Tuning a nanobody against a Verrucomicrobiota STAS domain-containing protein

Target sequence: MKQNLDITTGTLTVAFPGDVLSTNVDSLRQATFAALESPEIKNSAWMTLRLDLTAAKMVDSAGLNLIVSIIKAVKSRGGSVRATVGNPNVYRTFIFTRLDKQLELAQAA

Starting nanobody: QVQLQESGGGLVQPGGSLRLSCAASGSISSDFLVGWYRQAPGKQRELVAAIYGNGIINYADSVKGRFTISRDNAKNTVYLQMNSLKPEDTAVYYCTALSRALPTRYWGQGTQVTVSS

Predicted starting complex, target first:
């Protein structure tokens, strides 16, 4: 997992390295929330979390629950989430589960 | 296009107070993130206080309880009330605004605050 804070755009980018599944979701949760609670990120004025899922070919129900947890955490501080997906099956999963109604969804070219 | 102009800086003794104002020359809506950063000589610019579009306020730990941020949307103005000032508060204070629609951050030119006996 990689992250980058861009204070010019007020955007925190969190990039997941692959699929988001029950087999790896605990590690991704720990890393993401540790980053969100770090002083550098917690005490900066950013508005948008860009969740980069372009490396994911699959997201299961545990992965979707993690993404919902991230959305809740970002909204609780006054921000919003933009998710970018690459794989069409992941895109359709967001649409079918209505997760696209809780964040801004984009599909990478 | 938003332009920001700070005022209210100056020289003050430790324990004193100052109120900074930031006038916006463009329309800023209530959903802008607005706030104050500061930069001391030789240091990186750091967050002091911010108001998010949903009304949530974030303060740096070093200023909690001493500084109060507010905004007056009718006057297009953001304020920073600084009480119990300390020498470590000496910095150039910059007003900032961030629009989600144009994801760019606007900065003022800065106002100097000096806390010295």

The site on this STAS domain-containing protein consisted largely of loops and spanned three target stretches: Ile7 to Thr11, Lys42 to Met47, and Lys75 to Ser80. Numbering runs sequentially along each chain, with no antibody scheme. All structures and binding changes here were computed, not measured at the bench. Each mutant was built on and compared with the current lead, the best design up to that point.

The first mutant combined p.Ala50Gly in CDR2 with p.Arg105Trp in CDR3. Ala50 had only grazed target Ala45, while Arg105 hydrogen bonded to the backbone of target Ile7 and Ala45, and both packed against Thr8 and paired with its backbone. The swaps were predicted to impair binding severely, and the model could not place the nanobody reliably. Losing the arginine's hydrogen bonds was a plausible cause, though glycine may also have loosened CDR2.

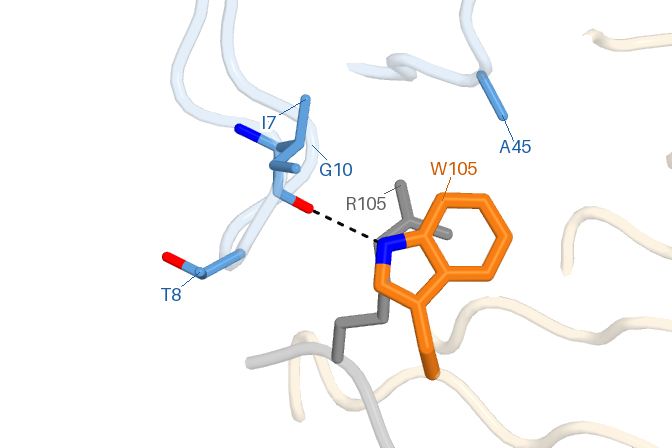
The p.Arg105Trp swap near target Ile7, Thr8, Gly10 and Ala45, with the old side chain gray, the new one orange and target residues blue. Each close-up shows one of several predicted models, with close polar atoms joined by dashes; a bond that most other predictions lack is treated as absent in the text.

In CDR1, p.Phe32Tyr added a hydroxyl to a ring that had no consistent contact with the target. Predicted binding was essentially unchanged, so the starting design remained the current lead. Tyr32 just brushed target Met47, probably too lightly to matter.

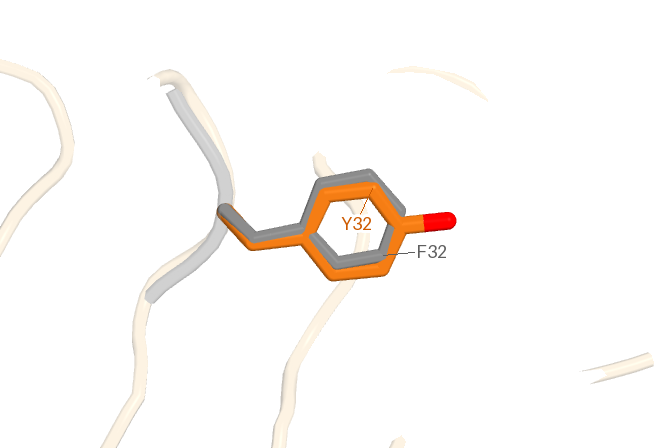
The p.Phe32Tyr swap, with no target residue near enough to draw.

The swap p.Asn58Ile replaced a CDR2 residue that sat loosely beside target Lys42, Asn43, Ser44 and Arg77. This mutant was more likely to bind, by the model, and became the current lead. Ile58 packed against target Ala45, whose methyl group presumably suited a nonpolar neighbor better than an amide. Elsewhere, binder Tyr52 settled against target Trp46 and binder Thr104 hydrogen bonded to the backbone of target Thr8, while binder Arg105 stopped packing against that threonine.

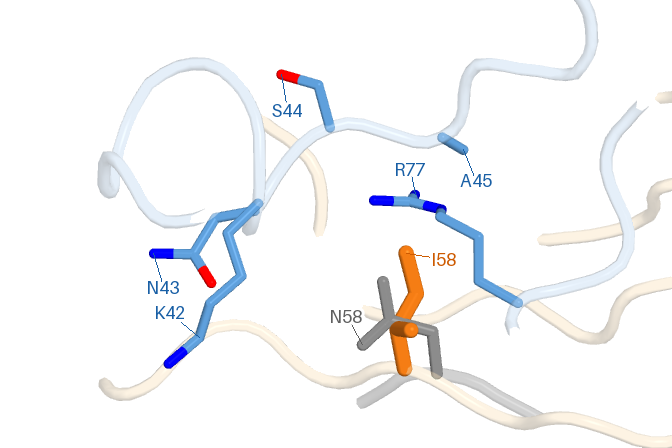
The p.Asn58Ile swap beside target Lys42, Asn43, Ser44, Ala45 and Arg77.

Next came p.Ile58Arg with p.Arg100Asp. Ile58 had rested on target Ala45, and Arg100, in CDR3, on target Met47. Together they were predicted to diminish binding sharply, and no dependable complex emerged. An arginine at 58 may have been repelled by target Lys42 and Arg77, but the charge reversal at 100 could have mattered just as much.

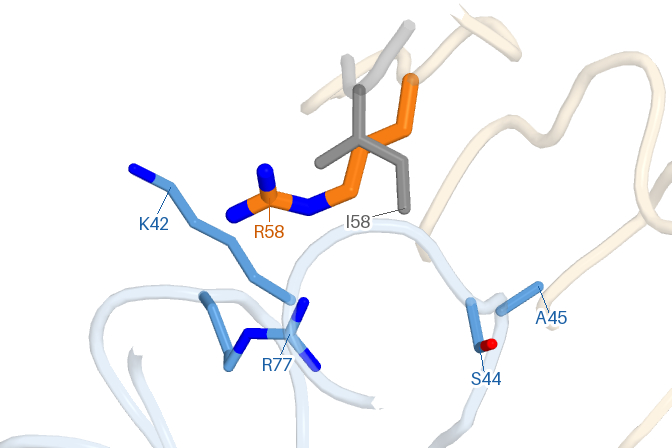
The p.Ile58Arg swap with target Lys42, Ser44, Ala45 and Arg77.

Another mutant touched every CDR, with p.Phe32Tyr, p.Ile56Thr and p.Thr104His. In the current lead, Phe32 skimmed target Met47, Ile56 lay against target Arg77, and Thr104 bonded to the backbone of target Thr8. The set was predicted to improve binding, and all three swaps were carried forward. Thr56 kept the Arg77 contact and added a hydrogen bond to the backbone of target Ser76. Tyr32 still only skimmed Met47, His104 gave up the Thr8 bond, and binder Ile58's neighbor across the interface was joined by a further packing partner, target Gly10, which met binder Leu98. Threonine, branched like isoleucine but bearing a hydroxyl, looked well suited to exposed backbone, although its contribution was never isolated.

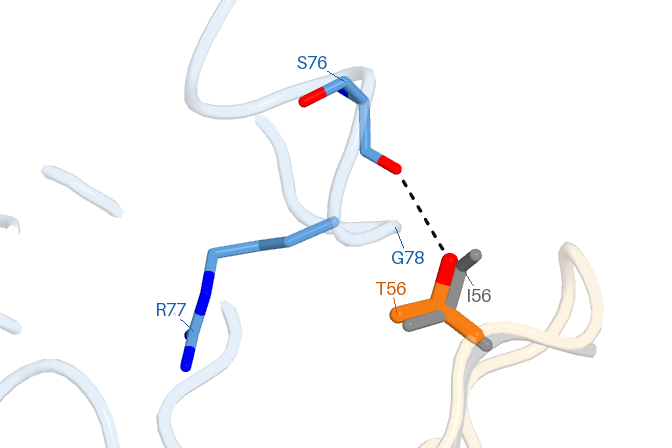
The p.Ile56Thr swap next to target Ser76, Arg77 and Gly78.

The swaps p.Asn54Tyr, p.Ile58Ser and p.Leu98Lys were then made together. Asn54, in CDR2, had bonded to the backbone of target Ser76 and leaned on Gly78. Ile58 touched target Ala45, and Leu98, in CDR3, lay against target Thr9, Gly10 and Met47. By the model, this mutant was far less likely to bind, and its position on the target was uncertain. Removing a hydrogen-bonding amide, shrinking a nonpolar contact and putting a charge among uncharged residues could each have contributed.

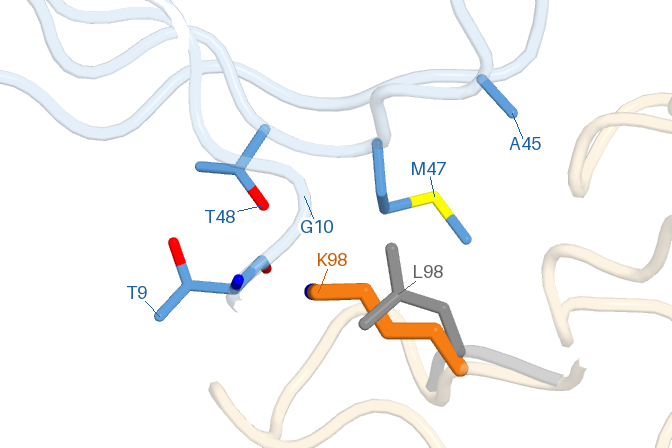
The p.Leu98Lys swap, overlaid on the current lead's pose, with target Thr9, Gly10, Ala45, Met47 and Thr48.

A different trio was p.Leu33Ser, p.Leu98Asp and p.Arg105Gly. Leu33, in CDR1, had covered target Ala45, Trp46 and Met47, Leu98 met target Thr9, Gly10 and Met47, and Arg105 held the target backbone at Ile7, Thr8 and Ala45. The combination was predicted to impair binding greatly and gave no trustworthy arrangement. It probably stripped away both the nonpolar cover around Met47 and the arginine's side-chain hydrogen bonds.

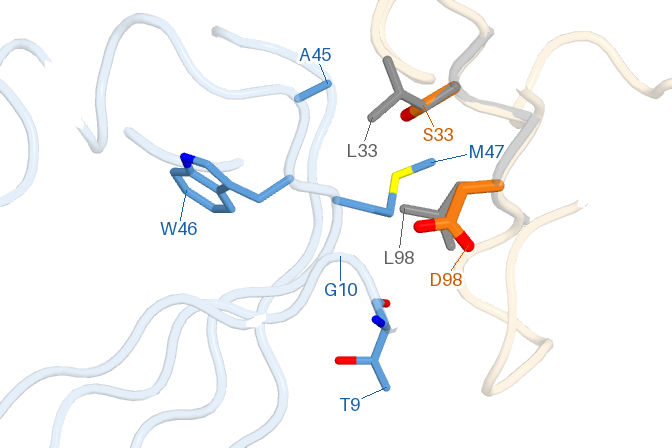
The p.Leu98Asp and p.Leu33Ser swaps, overlaid on the current lead's pose, with target Thr9, Gly10, Ala45, Trp46 and Met47.

On its own, p.Leu98Pro changed the same leucine facing target Thr9, Gly10 and Met47. Binding became much less likely, by the model, which settled on no clear complex. Proline has a shorter reach, lacks a backbone NH and restricts the chain, so it may have distorted the base of CDR3 as well as losing packing.

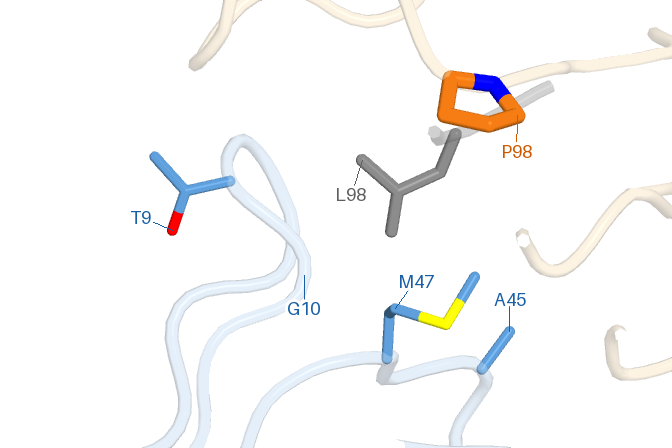
The p.Leu98Pro swap, overlaid on the current lead's pose, with target Thr9, Gly10, Ala45 and Met47.

The next mutant carried p.Asp31Glu, p.Ala50Pro and p.Arg105Phe. Asp31, in CDR1, and Ala50 had made glancing contact with target Met47 and Ala45, respectively, while Arg105 bonded to the target backbone at Ile7, Thr8 and Ala45. These swaps were predicted to diminish binding heavily. Glu31 stayed peripheral, Pro50 made no lasting contact, and Phe105 lay against target Thr8, Gly10 and Ala45 without hydrogen bonds. Binder Leu33 also lost target Trp46, and binder Leu98 lost target Thr9 and Gly10. Aromatic packing seemed a poor substitute for the arginine's bonds, though the proline may have shared the blame.

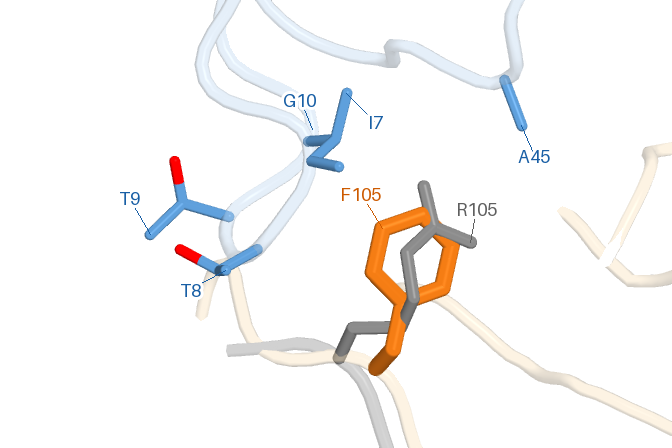
The p.Arg105Phe swap among target Ile7, Thr8, Thr9, Gly10 and Ala45.

With p.Leu33Val and p.Leu98Ile, both leucines became beta-branched residues. Leu33 had contacted target Ala45, Trp46 and Met47, and Leu98 target Thr9, Gly10 and Met47. The pair was predicted to boost binding, and this mutant took over as the current lead. Each new side chain packed only against Met47. Binder Tyr37 gained a hydrogen bond to target Ser44 and binder Arg105 gained packing on target Ile7, while binder Arg100 lost its packing on target Ser80. The more compact side chains may have let their neighbors seat better, but neither swap was tested alone.

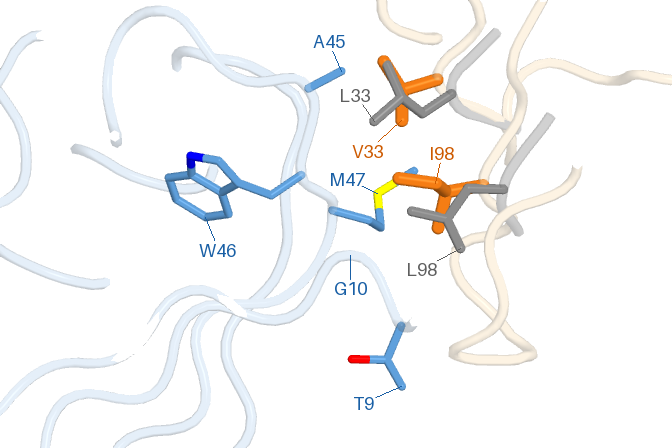
The p.Leu98Ile and p.Leu33Val swaps with target Thr9, Gly10, Ala45, Trp46 and Met47.

Then came p.Ala50Ile, p.Ile58Lys and p.His104Tyr, all at positions then in light contact: Ala50 with target Ala45, Ile58 with target Lys42, Ser44, Ala45 and Arg77, and His104 with target Thr8 and Thr9. The model rated this mutant much less likely to bind and could not dock it convincingly. Lysine may have been unwelcome near the target's positive charges, and isoleucine may have been too bulky at 50.

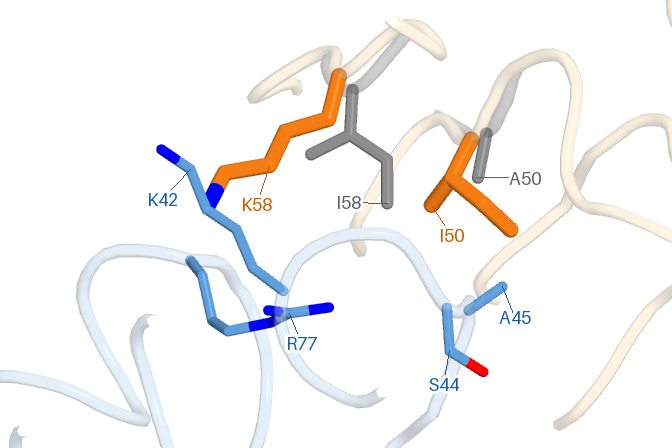
The p.Ile58Lys and p.Ala50Ile swaps, overlaid on the current lead's pose, with target Lys42, Ser44, Ala45 and Arg77.

Another mutant joined p.Ala50Ser, p.Tyr52Phe and p.Arg105Leu. Ala50 had sat at the edge of target Ala45. Tyr52, in CDR2, hydrogen bonded to target Arg77 and the Trp46 backbone, and packed against both residues and Gly78. Arg105 bridged target Ile7, Thr8 and Ala45. The swaps were predicted to impair binding badly, leaving no reliable structure to inspect. Neither phenylalanine nor leucine can make side-chain hydrogen bonds, which offered a likely explanation without singling out either.

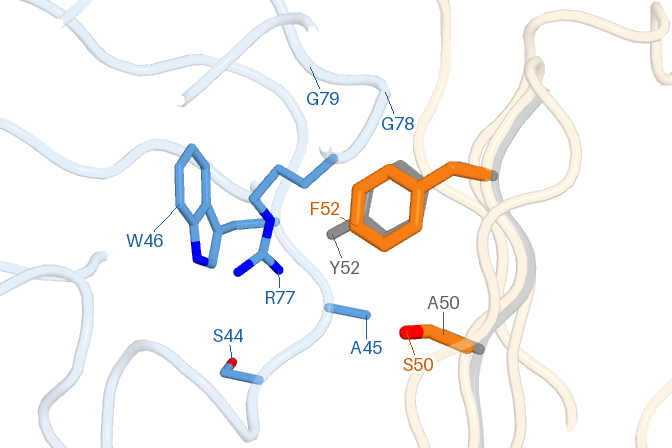
The p.Tyr52Phe and p.Ala50Ser swaps, overlaid on the current lead's pose, with target Ser44, Ala45, Trp46, Arg77, Gly78 and Gly79.

The single swap p.Arg100Ile replaced a side chain that lay on target Met47. It was predicted to diminish binding steeply. Ile100 still met Met47 and also reached target Ser80, and binder Ile98 picked up target Thr9. However, binder Tyr37 lost its bond to target Ser44 and its packing on Ala45, and binder Asn54 lost a bond to the backbone of target Lys75. The local contacts did not explain the drop, though the distant losses suggested that the nanobody had shifted.

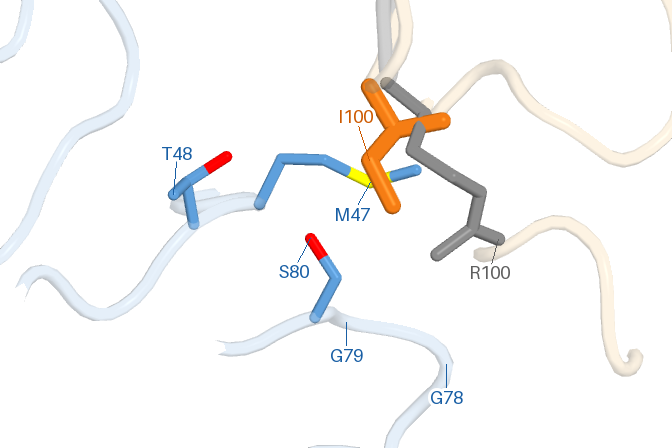
The p.Arg100Ile swap near target Met47, Thr48, Gly78, Gly79 and Ser80.

In the mutant with p.Thr56Glu and p.Arg105Val, the outgoing threonine had bonded to the backbone of target Ser76 and touched Arg77, while the arginine had held target Ile7, Thr8 and Ala45. Binding was far less likely, by the model. Glu56 touched Arg77 without a salt bridge and lost the Ser76 bond. Val105 kept the backbone pairing with target Thr8 and packed against Thr8 and Thr9, but the bonds to Ile7 and Ala45 vanished. Binder Tyr37 and Asn54 also lost their bonds to target Ser44 and Lys75, respectively. Extra packing by binder Ile98 and Arg100 apparently could not make up for the missing hydrogen bonds.

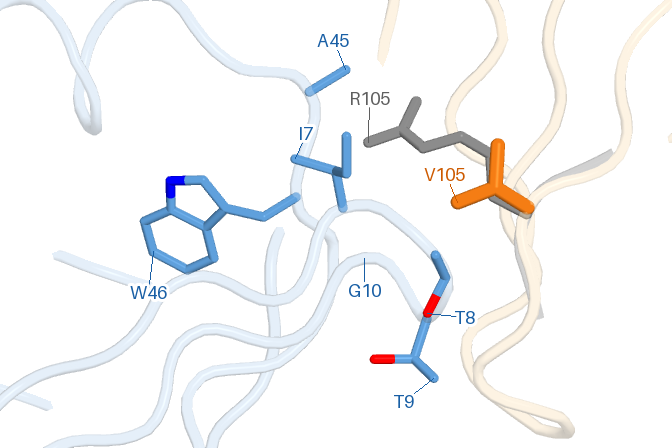
The p.Arg105Val swap with target Ile7, Thr8, Thr9, Gly10, Ala45 and Trp46.

The pair p.Tyr52Gln and p.Arg105Asn put amides where Tyr52 had engaged target Trp46, Arg77 and Gly78, and Arg105 target Ile7, Thr8 and Ala45. This was predicted to impair binding profoundly, with no well-defined complex. Amides can hydrogen bond, but these probably lacked the tyrosine's flat surface and the arginine's reach.

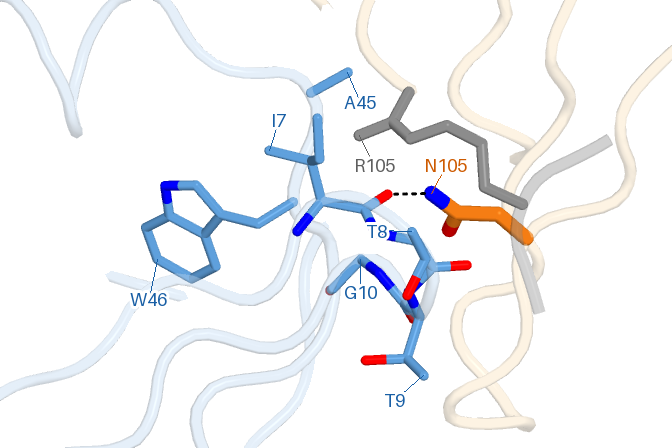
The p.Arg105Asn swap with target Ile7, Thr8, Thr9, Gly10, Ala45 and Trp46.

The swap p.Ile58His changed a residue in passing contact with target Lys42, Ser44, Ala45 and Arg77. It made the nanobody much less likely to bind, by the model, and no convincing placement was found. Such light contacts did not account for so large an effect, though a rigid, polar ring may have fitted poorly there.

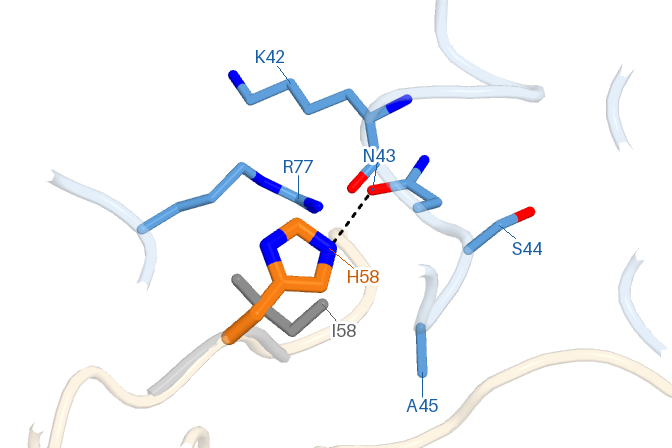
The p.Ile58His swap beside target Lys42, Asn43, Ser44, Ala45 and Arg77.

The best design overall carried p.Phe32Tyr, p.Leu33Val, p.Ile56Thr, p.Asn58Ile, p.Leu98Ile and p.Thr104His. By the model, it was far more likely to bind than the starting nanobody, and its interface was predicted with confidence.

Final nanobody: QVQLQESGGGLVQPGGSLRLSCAASGSISSDYVVGWYRQAPGKQRELVAAIYGNGTIIYADSVKGRFTISRDNAKNTVYLQMNSLKPEDTAVYYCTAISRALPHRYWGQGTQVTVSS

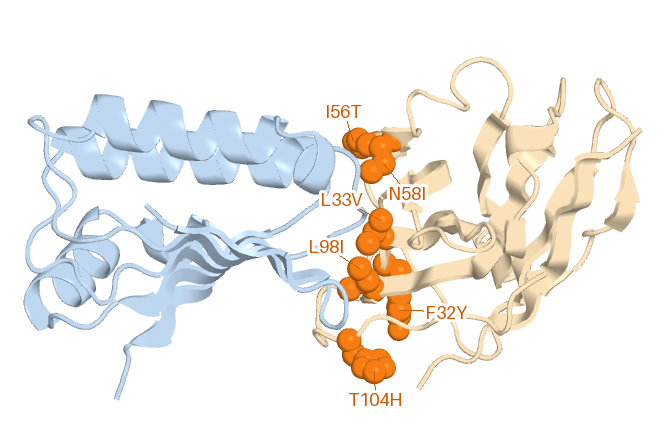
The whole final complex, with the target pale blue, the binder pale orange and side chains that differ from the start as orange spheres.

The predictions favored a binder that hydrogen bonded to this target's exposed backbone. Binder Arg105 did so at target Ile7, Thr8 and Ala45, and binder Tyr52 at target Trp46, while also engaging Arg77. The small polar binder residues Asn54 and Thr56 served the target backbone around Lys75 and Ser76. In the binder's framework, which was never varied, Tyr37 bonded to target Ser44 and Ala45, and Leu47 packed against target Asn43 and Ser44. Around target Met47, the model preferred branched nonpolar residues at binder 33 and 98, with arginine at 100. Isoleucine fared best at binder 58.

The clearest things to avoid, each predicted to be very costly alone, were histidine at binder 58, proline at 98 and isoleucine at 100. Every mutant that replaced binder Ala50, Tyr52 or Arg105, or put a charge at 58 or 98, also did far worse in the predictions, although those swaps always came with others and their separate costs remained unknown.